The target was Hsp70-Hsp90 organizing protein 1 from Poaceae.

Target sequence: MPHYSNRSFCHLKIGAARDALVDANACISLQPDWPKAYYRKGAALMSLKEYKEARNAFMEGLKLDPSNLDIQNAYGEAEEAMIKNHSTGQSVEPLE

Starting nanobody, numbered sequentially along the chain like the target: EVQLVESGGGLVQAGGSLRLSCVASGINISGRFMAWYRQPPGNERDWVATILEDAPYYADSVKGRFTVSRDNAKNTLYLQMNSLEPEDTATYYCWDARKKIWGQGTLVTVSS

The two are predicted to dock like this:
């Protein structure tokens, strides 16, 4: 059963994540020194499984707000996801 | 197992210096996002310094007095603390963002 109490979070579909990415990029264009916009960008990229790009977005947020533990944690999660997906991607055949 | 072990804390007079070490095991610290935090008595844990790849970043309260660095050969993160003030009194913690682990802390007491 899907976790209905978590459906709003779990409903971050790929399309919704691309909309969030577009919005975050727009926010960055308007205010490139706003750490939260880079955090939003990174979060959208994590949902799209673009882990390297997410890590890079979080890194930009950290340059602007190095004290932010939420961005520090997110950066670490992106890095771990990069490594885990690199390790596992070689043994999976996508099609027969 | 992954561990971070801080050392180098102690009692020091205001104006003095200490160097803290954080020795890592179970991970290679090269290139990792790592940070120093401190928890003053009775207060929340506060960010002190970060090393992001090769770039250091500092809280305003410690800029110019503290230096974060790492020695990849020794798998050790350092915090050089100069011109210590009583307000620097705290337990200092090493933090690794990727594994989300803290060290056990090392106490620094700065007396007037």
């Amino acid at each position: 059963m899907p976790h209905y109490s978590n459906r709003s979070f779990c409903h971050l579909k790929i399309g919704a994540a691309r909309d969030a990415l577009v919005d975050a990029n727009a926010c960055i264009s308007l205010q490139p020194d706003w750490p939260k916009a880079y955090y939003r960008k990174g979060a959208a990229l994590m949902s799209l499984k673009e882990y390297k790009e997410a890590r890079n977005a979080f890194m930009e947020g950290l340059k602007l707000d190095p004290s932010n533990l939420d961005i520090q944690n997110a950066y670490g999660e992106a890095e771990e996801a990069m490594i885990k997906n690199h390790s596992t991607g070689q043994s999976v055949e996508p099609l027969e | 197992e992954v561990q971070l072990v801080e050392s180098g804390g102690g009692l020091v007079q205001a104006g003095g210096s200490l160097r803290l070490s954080c020795v890592a095991s179970g991970i290679n610290i090269s290139g990792r996002f790592m940070a120093w935090y401190r928890q003053p008595p009775g207060n929340e844990r506060d960010w002190v310094a970060t090393i992001l790849e090769d770039a250091p970043y500092y809280a305003d309260s410690v800029k110019g007095r503290f230096t974060v660095s790492r020695d990849n050969a020794k798998n050790t993160l350092y915090l050089q603390m100069n011109s210590l003030e009583p307000e620097d009194t705290a337990t200092y913690y090493c933090w690794d963002a990727r594994k989300k682990i803290w060290g056990q802390g090392t106490l620094v007491t700065v007396s007037s």

Every structure and effect described here came from a computed model of the interface, not from measurement.

## Variant 1: p.Tyr57Glu

The substitution p.Tyr57Glu was a predicted loss for binding. In the binder's CDR2, Tyr57 had rested against target Lys63 and Pro66, whereas glutamate reached only Pro66. An acid might seem a natural partner for lysine, but no salt bridge formed. The broad ring probably offered a better surface for the lysine's hydrocarbon stem. The starting design remained the running best.

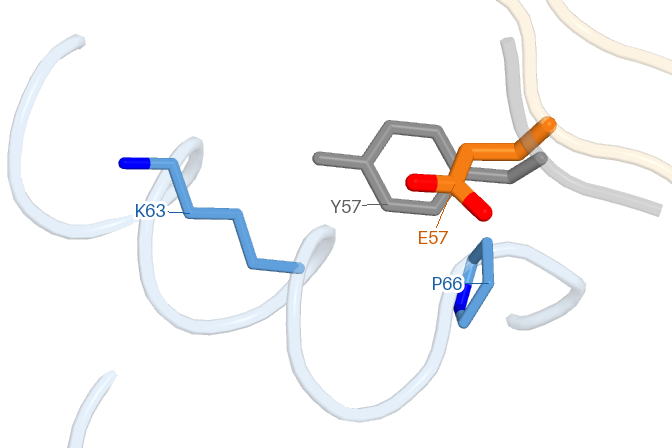
Close-up of p.Tyr57Glu with target Lys63 and Pro66, showing the old side chain in gray, the new one in orange and target residues in blue. Throughout, dashed lines are the polar contacts of just the one model drawn; the description keeps to bonds found in a majority of the models.

## Variant 2: p.Leu52Glu

Applied to the running best, p.Leu52Glu strongly disfavored binding in the model. Leu52, in CDR2, had packed against Met59 and Tyr75 on the target's helices. The variant could not be placed reliably, so its contacts were unknown. Burying a charge against these largely nonpolar side chains would plausibly be costly. Leucine was kept.

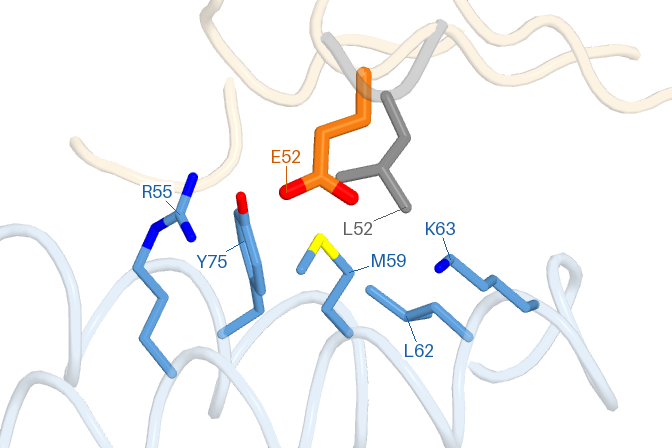
The p.Leu52Glu variant laid onto the earlier design's pose, with target Arg55, Met59, Leu62, Lys63 and Tyr75.

## Variant 3: p.Arg98Asn

Predicted binding under p.Arg98Asn was severely impaired. Arg98, in CDR3, had lain along target Gly76, Glu79, Glu80 and Ile83, forming a salt bridge with Glu80. Asparagine is shorter and uncharged, which may have weakened this design's hold on the acidic helix, although no dependable structure emerged to show it. Arginine stayed.

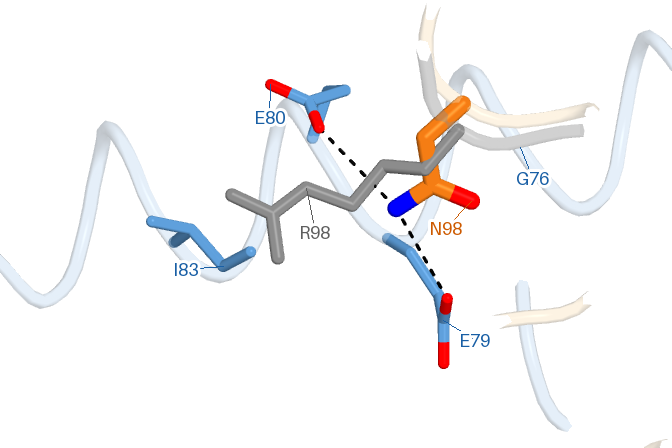
Close-up of p.Arg98Asn with target Gly76, Glu79, Glu80 and Ile83.

## Variant 4: p.Leu52Phe

The substitution p.Leu52Phe was a large predicted loss for binding and was discarded. Phenylalanine retained the nonpolar character of the leucine that had met target Met59 and Tyr75, yet the binder's placement became uncertain. Hydrophobicity alone was apparently insufficient, perhaps because the rigid ring was too bulky for the space.

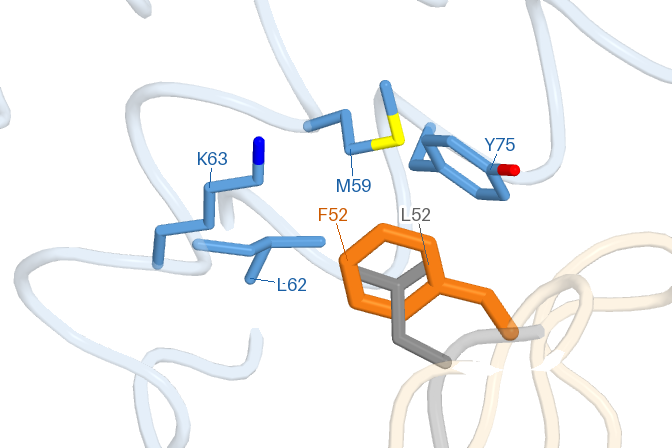
Close-up of p.Leu52Phe with target Met59, Leu62, Lys63 and Tyr75.

## Variant 5: p.Lys100His

On the running best, p.Lys100His was computed to disfavor binding sharply. Lys100, in CDR3, had touched target Asn73 and Glu77 and paired its charge with the latter. The model found no convincing arrangement for the variant. Histidine, shorter and mostly neutral at physiological pH, was probably unable to sustain the salt bridge. Lysine was retained.

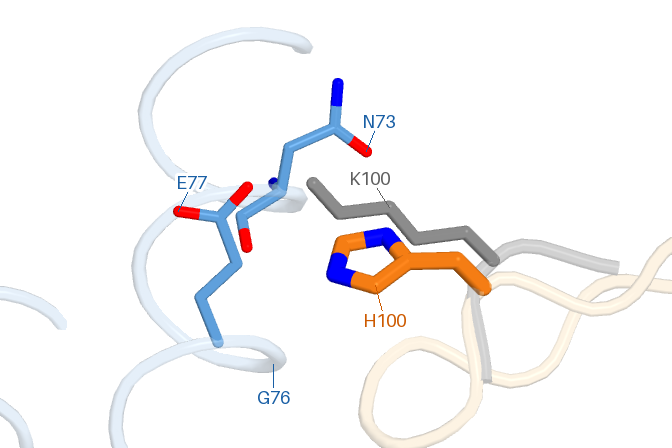
Close-up of p.Lys100His with target Asn73, Gly76 and Glu77.

## Variant 6: p.Gly31Ser

Under p.Gly31Ser, predicted binding was preserved. Gly31, in CDR1, had only grazed target Glu79, and serine did the same. At this edge of the interface, a small polar side chain seemed to have little to gain or disturb. The running best was unchanged.

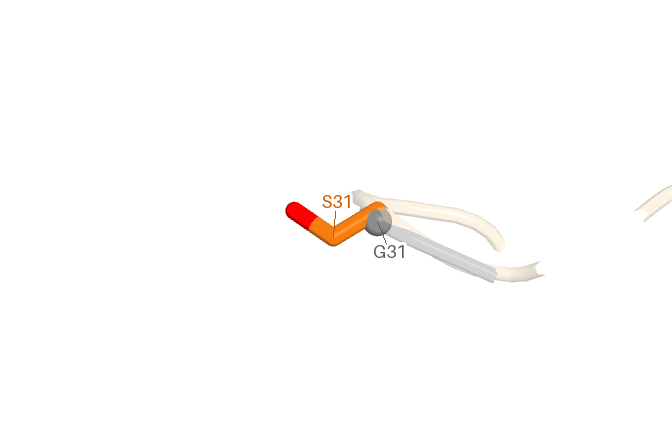
Close-up of p.Gly31Ser, with the old binder laid onto the new pose and no target residue near enough to be drawn.

## Variant 7: p.Leu52Val

The substitution p.Leu52Val was a major loss for modelled binding. Valine still contacted target Met59 and Tyr75. Elsewhere, binder Tyr57 gained contact with Met59, while binder Arg98 lost target Ile83. These shifts did not clearly explain so large an effect. Taken with the glutamate and phenylalanine results, it suggested that the site needed leucine's particular length and shape, and leucine stayed.

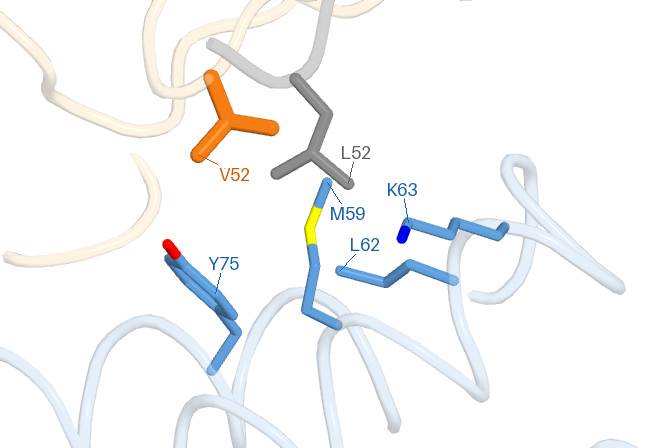
Close-up of p.Leu52Val with target Met59, Leu62, Lys63 and Tyr75.

## Variant 8: p.Phe33Trp

Applied to the running best, p.Phe33Trp heavily disfavored predicted binding. Phe33, in CDR1, had nestled against target Leu62, Gln72 and Tyr75. With tryptophan, no trustworthy complex was obtained. The larger double ring may have crowded the meeting surfaces, and it was not carried forward.

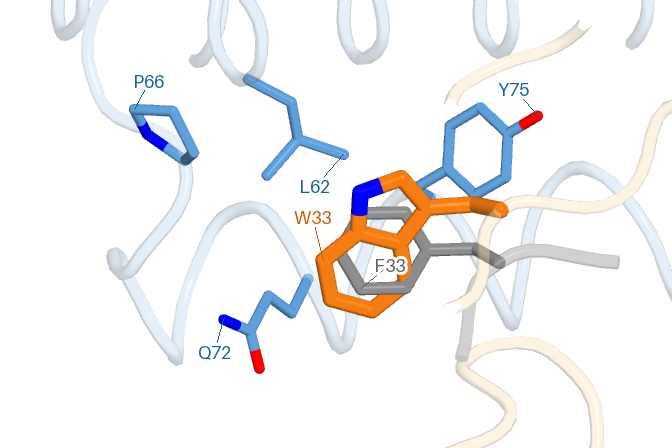
Close-up of p.Phe33Trp with target Leu62, Pro66, Gln72 and Tyr75.

## Variant 9: p.Trp95Tyr

Modelled binding under p.Trp95Tyr was improved. Trp95, in CDR3, had covered target Leu69 and hydrogen-bonded to target Gln72. Tyrosine kept the Leu69 contact but bonded to target Asn73 instead. Binder Ala97 also settled against Gln72, while binder Arg98 lost target Ile83. The smaller ring may have let the loop seat more comfortably. This variant became the running best.

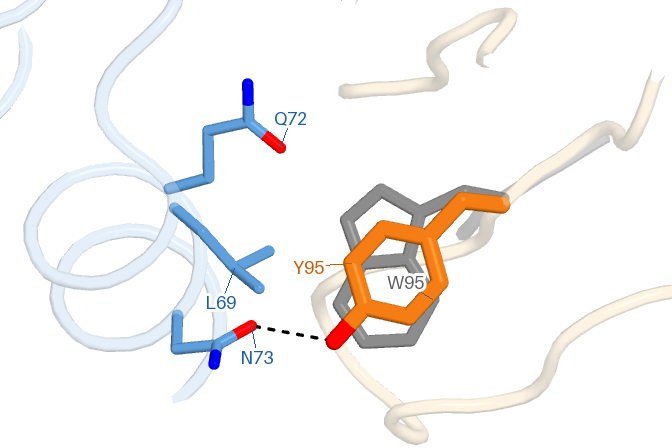
Close-up of p.Trp95Tyr with target Leu69, Gln72 and Asn73.

## Variant 10: p.Arg98Leu

The substitution p.Arg98Leu was a large computed loss for binding. In the running best, Arg98 had contacted target Gly76 and Glu80, with a salt bridge to Glu80. Leucine lay against Glu79 and Glu80 but could offer neither a charge nor a hydrogen bond. A purely nonpolar group seemed a poor neighbor for these acids, and arginine was kept.

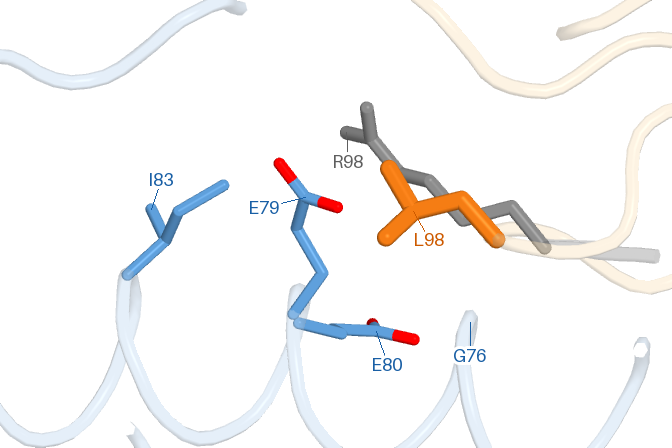
Close-up of p.Arg98Leu with target Gly76, Glu79, Glu80 and Ile83.

## Variant 11: p.Phe33Leu

Added to the running best, p.Phe33Leu favored binding in the prediction. Like phenylalanine, leucine met target Leu62, Gln72 and Tyr75. Binder Thr50 now hydrogen-bonded to Gln72 and to the backbone of target Pro66, although binder Glu53 drew away from target Met59. The smaller side chain plausibly kept the useful packing while letting Thr50 approach. The new running best carried p.Phe33Leu + p.Trp95Tyr.

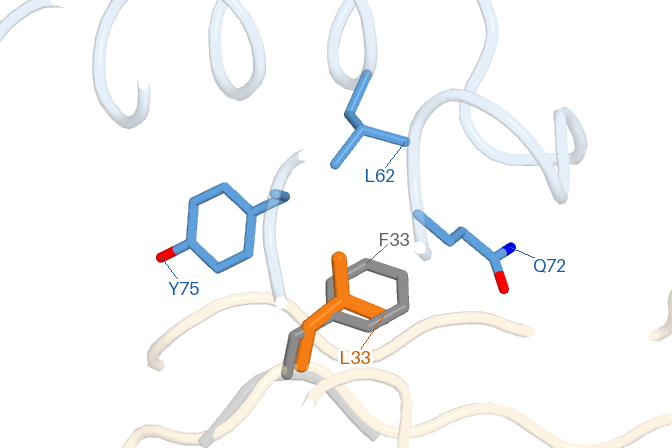
Close-up of p.Phe33Leu with target Leu62, Gln72 and Tyr75.

## Variant 12: p.Tyr95Phe

With p.Tyr95Phe, predicted binding was essentially preserved. Removing the hydroxyl eliminated the hydrogen bond to target Asn73, but the ring stayed on target Leu69, which binder Trp102 now touched as well. The bond therefore appeared dispensable, or was offset by the added packing. Tyrosine remained in the running best.

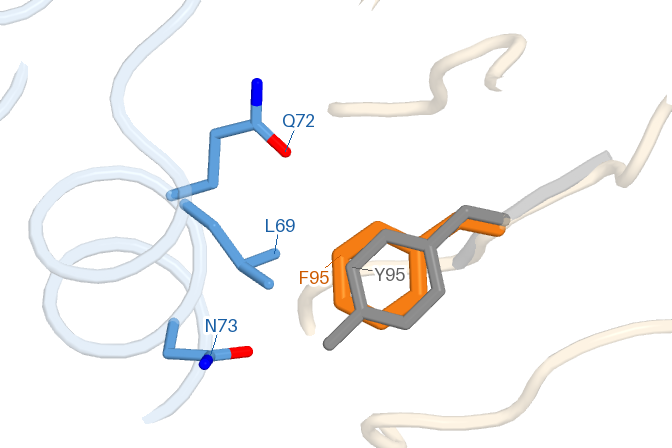
Close-up of p.Tyr95Phe with target Leu69, Gln72 and Asn73.

## Variant 13: p.Arg98Asn

This time, p.Arg98Asn was binding-neutral in the model. In the running best, Arg98 spanned target Gly76, Glu79, Glu80 and Ile83. Asparagine gave up Ile83 and the Glu80 salt bridge, but still contacted Gly76 and Glu80 and hydrogen-bonded to Glu79. The same substitution had been very damaging in the starting design, so the changes at binder positions 33 and 95 may have made the interface less dependent on arginine. With no predicted gain, arginine stayed.

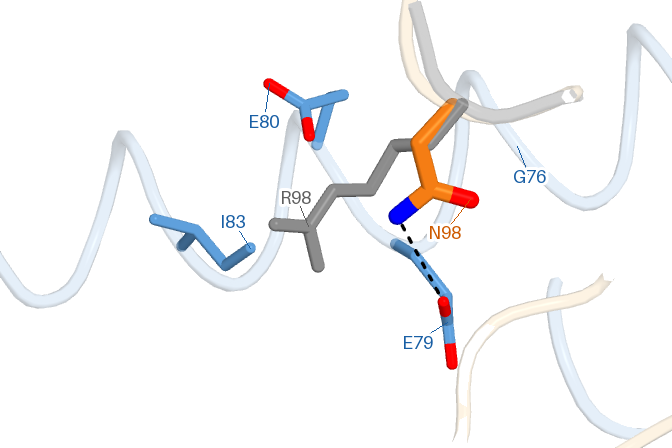
Close-up of p.Arg98Asn with target Gly76, Glu79, Glu80 and Ile83.

## Variant 14: p.Tyr95Leu

Applied to the running best, p.Tyr95Leu was predicted to disfavor binding greatly. Where tyrosine had covered target Leu69 and bonded to Asn73, leucine merely brushed target Leu69 and Gln72. Binder Arg98 also lost target Glu79. Since phenylalanine had managed without the hydrogen bond, the likelier cause was the missing reach and flat face of an aromatic ring. Tyrosine was retained.

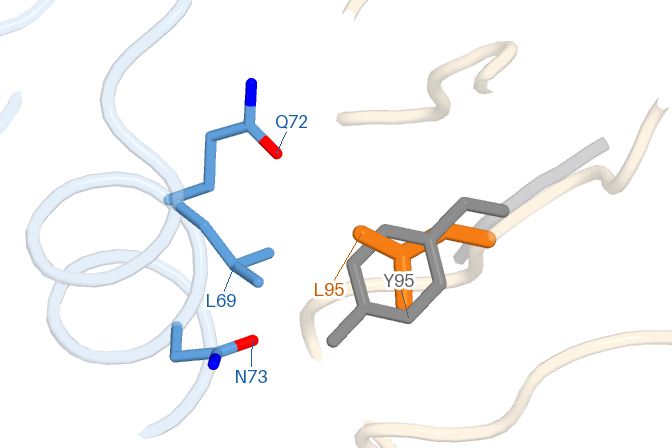
Close-up of p.Tyr95Leu with target Leu69, Gln72 and Asn73.

## Variant 15: p.Tyr57Leu

Computed binding under p.Tyr57Leu was impaired. Like glutamate earlier, leucine kept target Pro66 but lost Lys63. Other contacts went too: binder Leu33 left target Leu62, binder Ala97 left target Gln72, and binder Thr50 lost its bond to the Pro66 backbone. With an acidic and an aliphatic replacement both falling short, the span of the tyrosine ring seemed to matter. The variant was set aside.

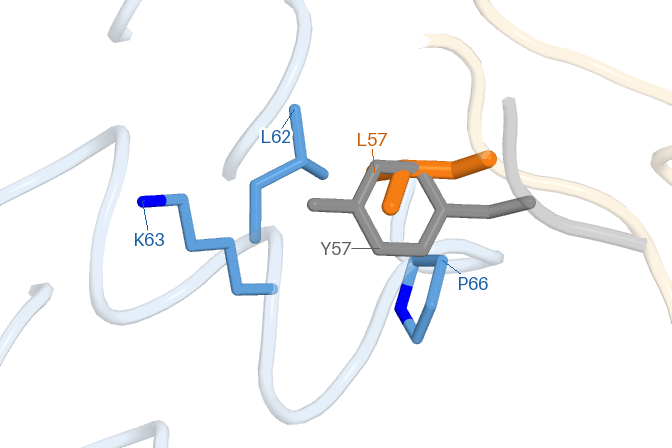
Close-up of p.Tyr57Leu with target Leu62, Lys63 and Pro66.

## Variant 16: p.Glu53Ile

The substitution p.Glu53Ile was predicted to be binding-neutral. Glu53, in CDR2, had formed a salt bridge with target Arg55 in the starting design, but in the running best it only skimmed target Met59 and Tyr75. Isoleucine sat just as loosely. The position had apparently become too peripheral for this change of chemistry to count, and glutamate was kept.

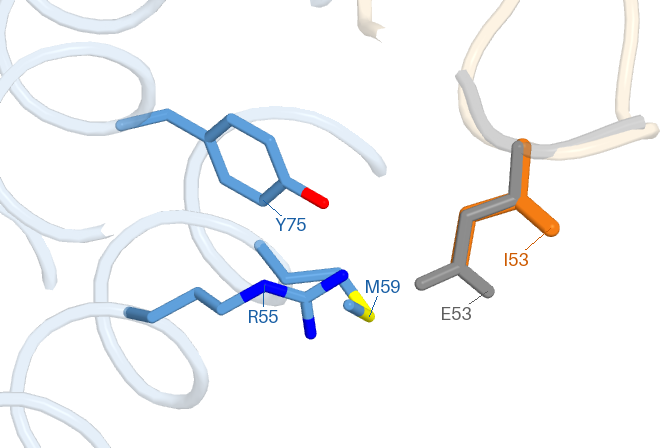
Close-up of p.Glu53Ile with target Arg55, Met59 and Tyr75.

## Variant 17: p.Arg98Leu

Applied to the present running best, p.Arg98Leu disfavored modelled binding, though less severely than before. Leucine again lay against target Glu79 and Glu80, giving up arginine's salt bridge and its contacts with Gly76 and Ile83. Asparagine had been tolerated in this same background, which suggested that a polar interaction with the glutamates mattered more here than positive charge itself. Arginine remained.

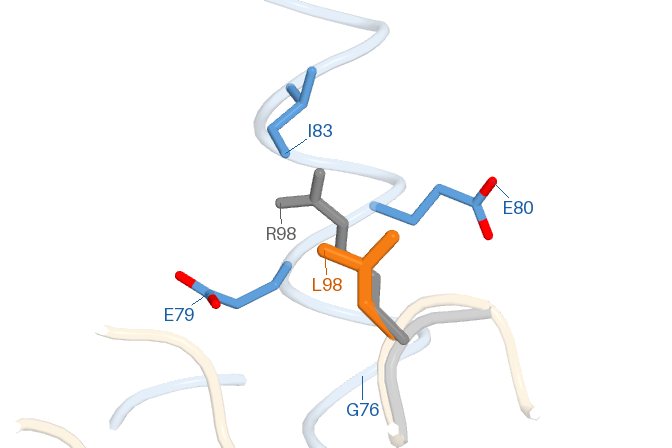
Close-up of p.Arg98Leu with target Gly76, Glu79, Glu80 and Ile83.

## Variant 18: p.Leu33Tyr

Predicted binding under p.Leu33Tyr was greatly impaired. Tyrosine kept leucine's contacts with target Leu62, Gln72 and Tyr75 and added hydrogen bonds to Gln72 and the Pro66 backbone. However, binder Thr50 lost its bonds to those very partners, while binder Glu53 returned to target Met59. The new bonds thus only replaced existing ones, and the bulkier ring probably spoiled the fit. Leucine stayed.

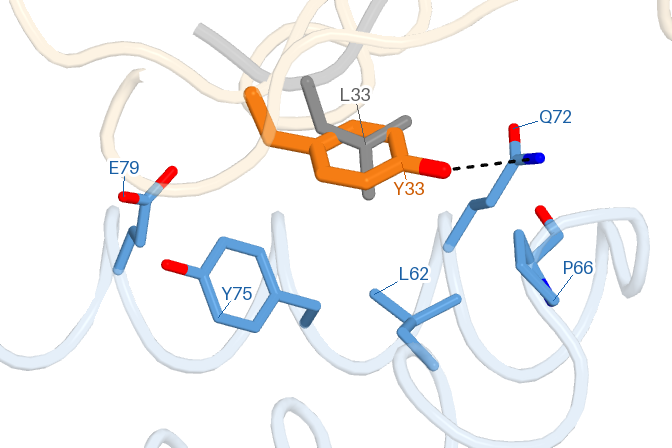
Close-up of p.Leu33Tyr with target Leu62, Pro66, Gln72, Tyr75 and Glu79.

## The final design and the target's preferences

The best design overall was variant 11, carrying p.Phe33Leu + p.Trp95Tyr. It was predicted to bind far better than the starting nanobody, and its interface was modelled with confidence.

Final sequence: EVQLVESGGGLVQAGGSLRLSCVASGINISGRLMAWYRQPPGNERDWVATILEDAPYYADSVKGRFTVSRDNAKNTLYLQMNSLEPEDTATYYCYDARKKIWGQGTLVTVSS

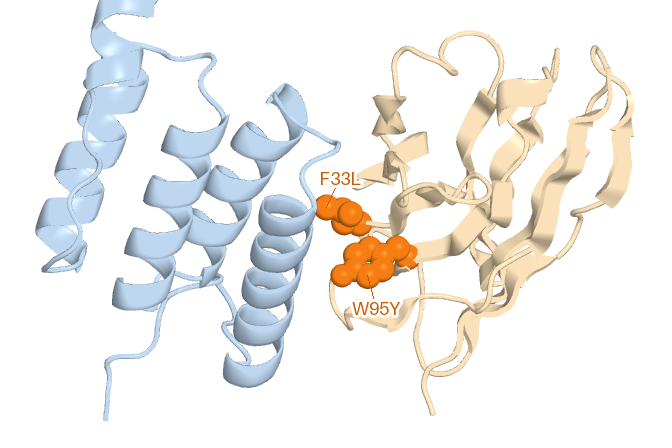
The whole final complex, with the target in pale blue, the binder in pale orange and the side chains that differ from the start as orange spheres.

The predictions favored closely fitted nonpolar side chains against target Met59, Leu62 and Tyr75, with leucine at both binder positions 33 and 52. They favored tyrosine at binder position 57, across target Lys63 and Pro66, and a single aromatic ring, tyrosine or phenylalanine, at binder position 95 over target Leu69. Binder Tyr37, Thr50 and Ala97 engaged target Gln72, and binder Trp47 covered target Pro66 and Ser67, although none of these was varied.

Along the target's acidic helix, the predictions favored lysine at binder position 100 for Glu77 and a polar partner at position 98 for Glu79 and Glu80. Arginine was the safer choice at 98, as asparagine sufficed only in the improved background. Binder Lys99, also untested, paired with Glu80, while positions 31 and 53 tolerated the substitutions tried.

The choices to avoid, by these predictions, were aromatic bulk at binder position 33, a charged, larger or shorter residue at 52, loss of the ring at 57 or 95, leucine at 98 and histidine at 100.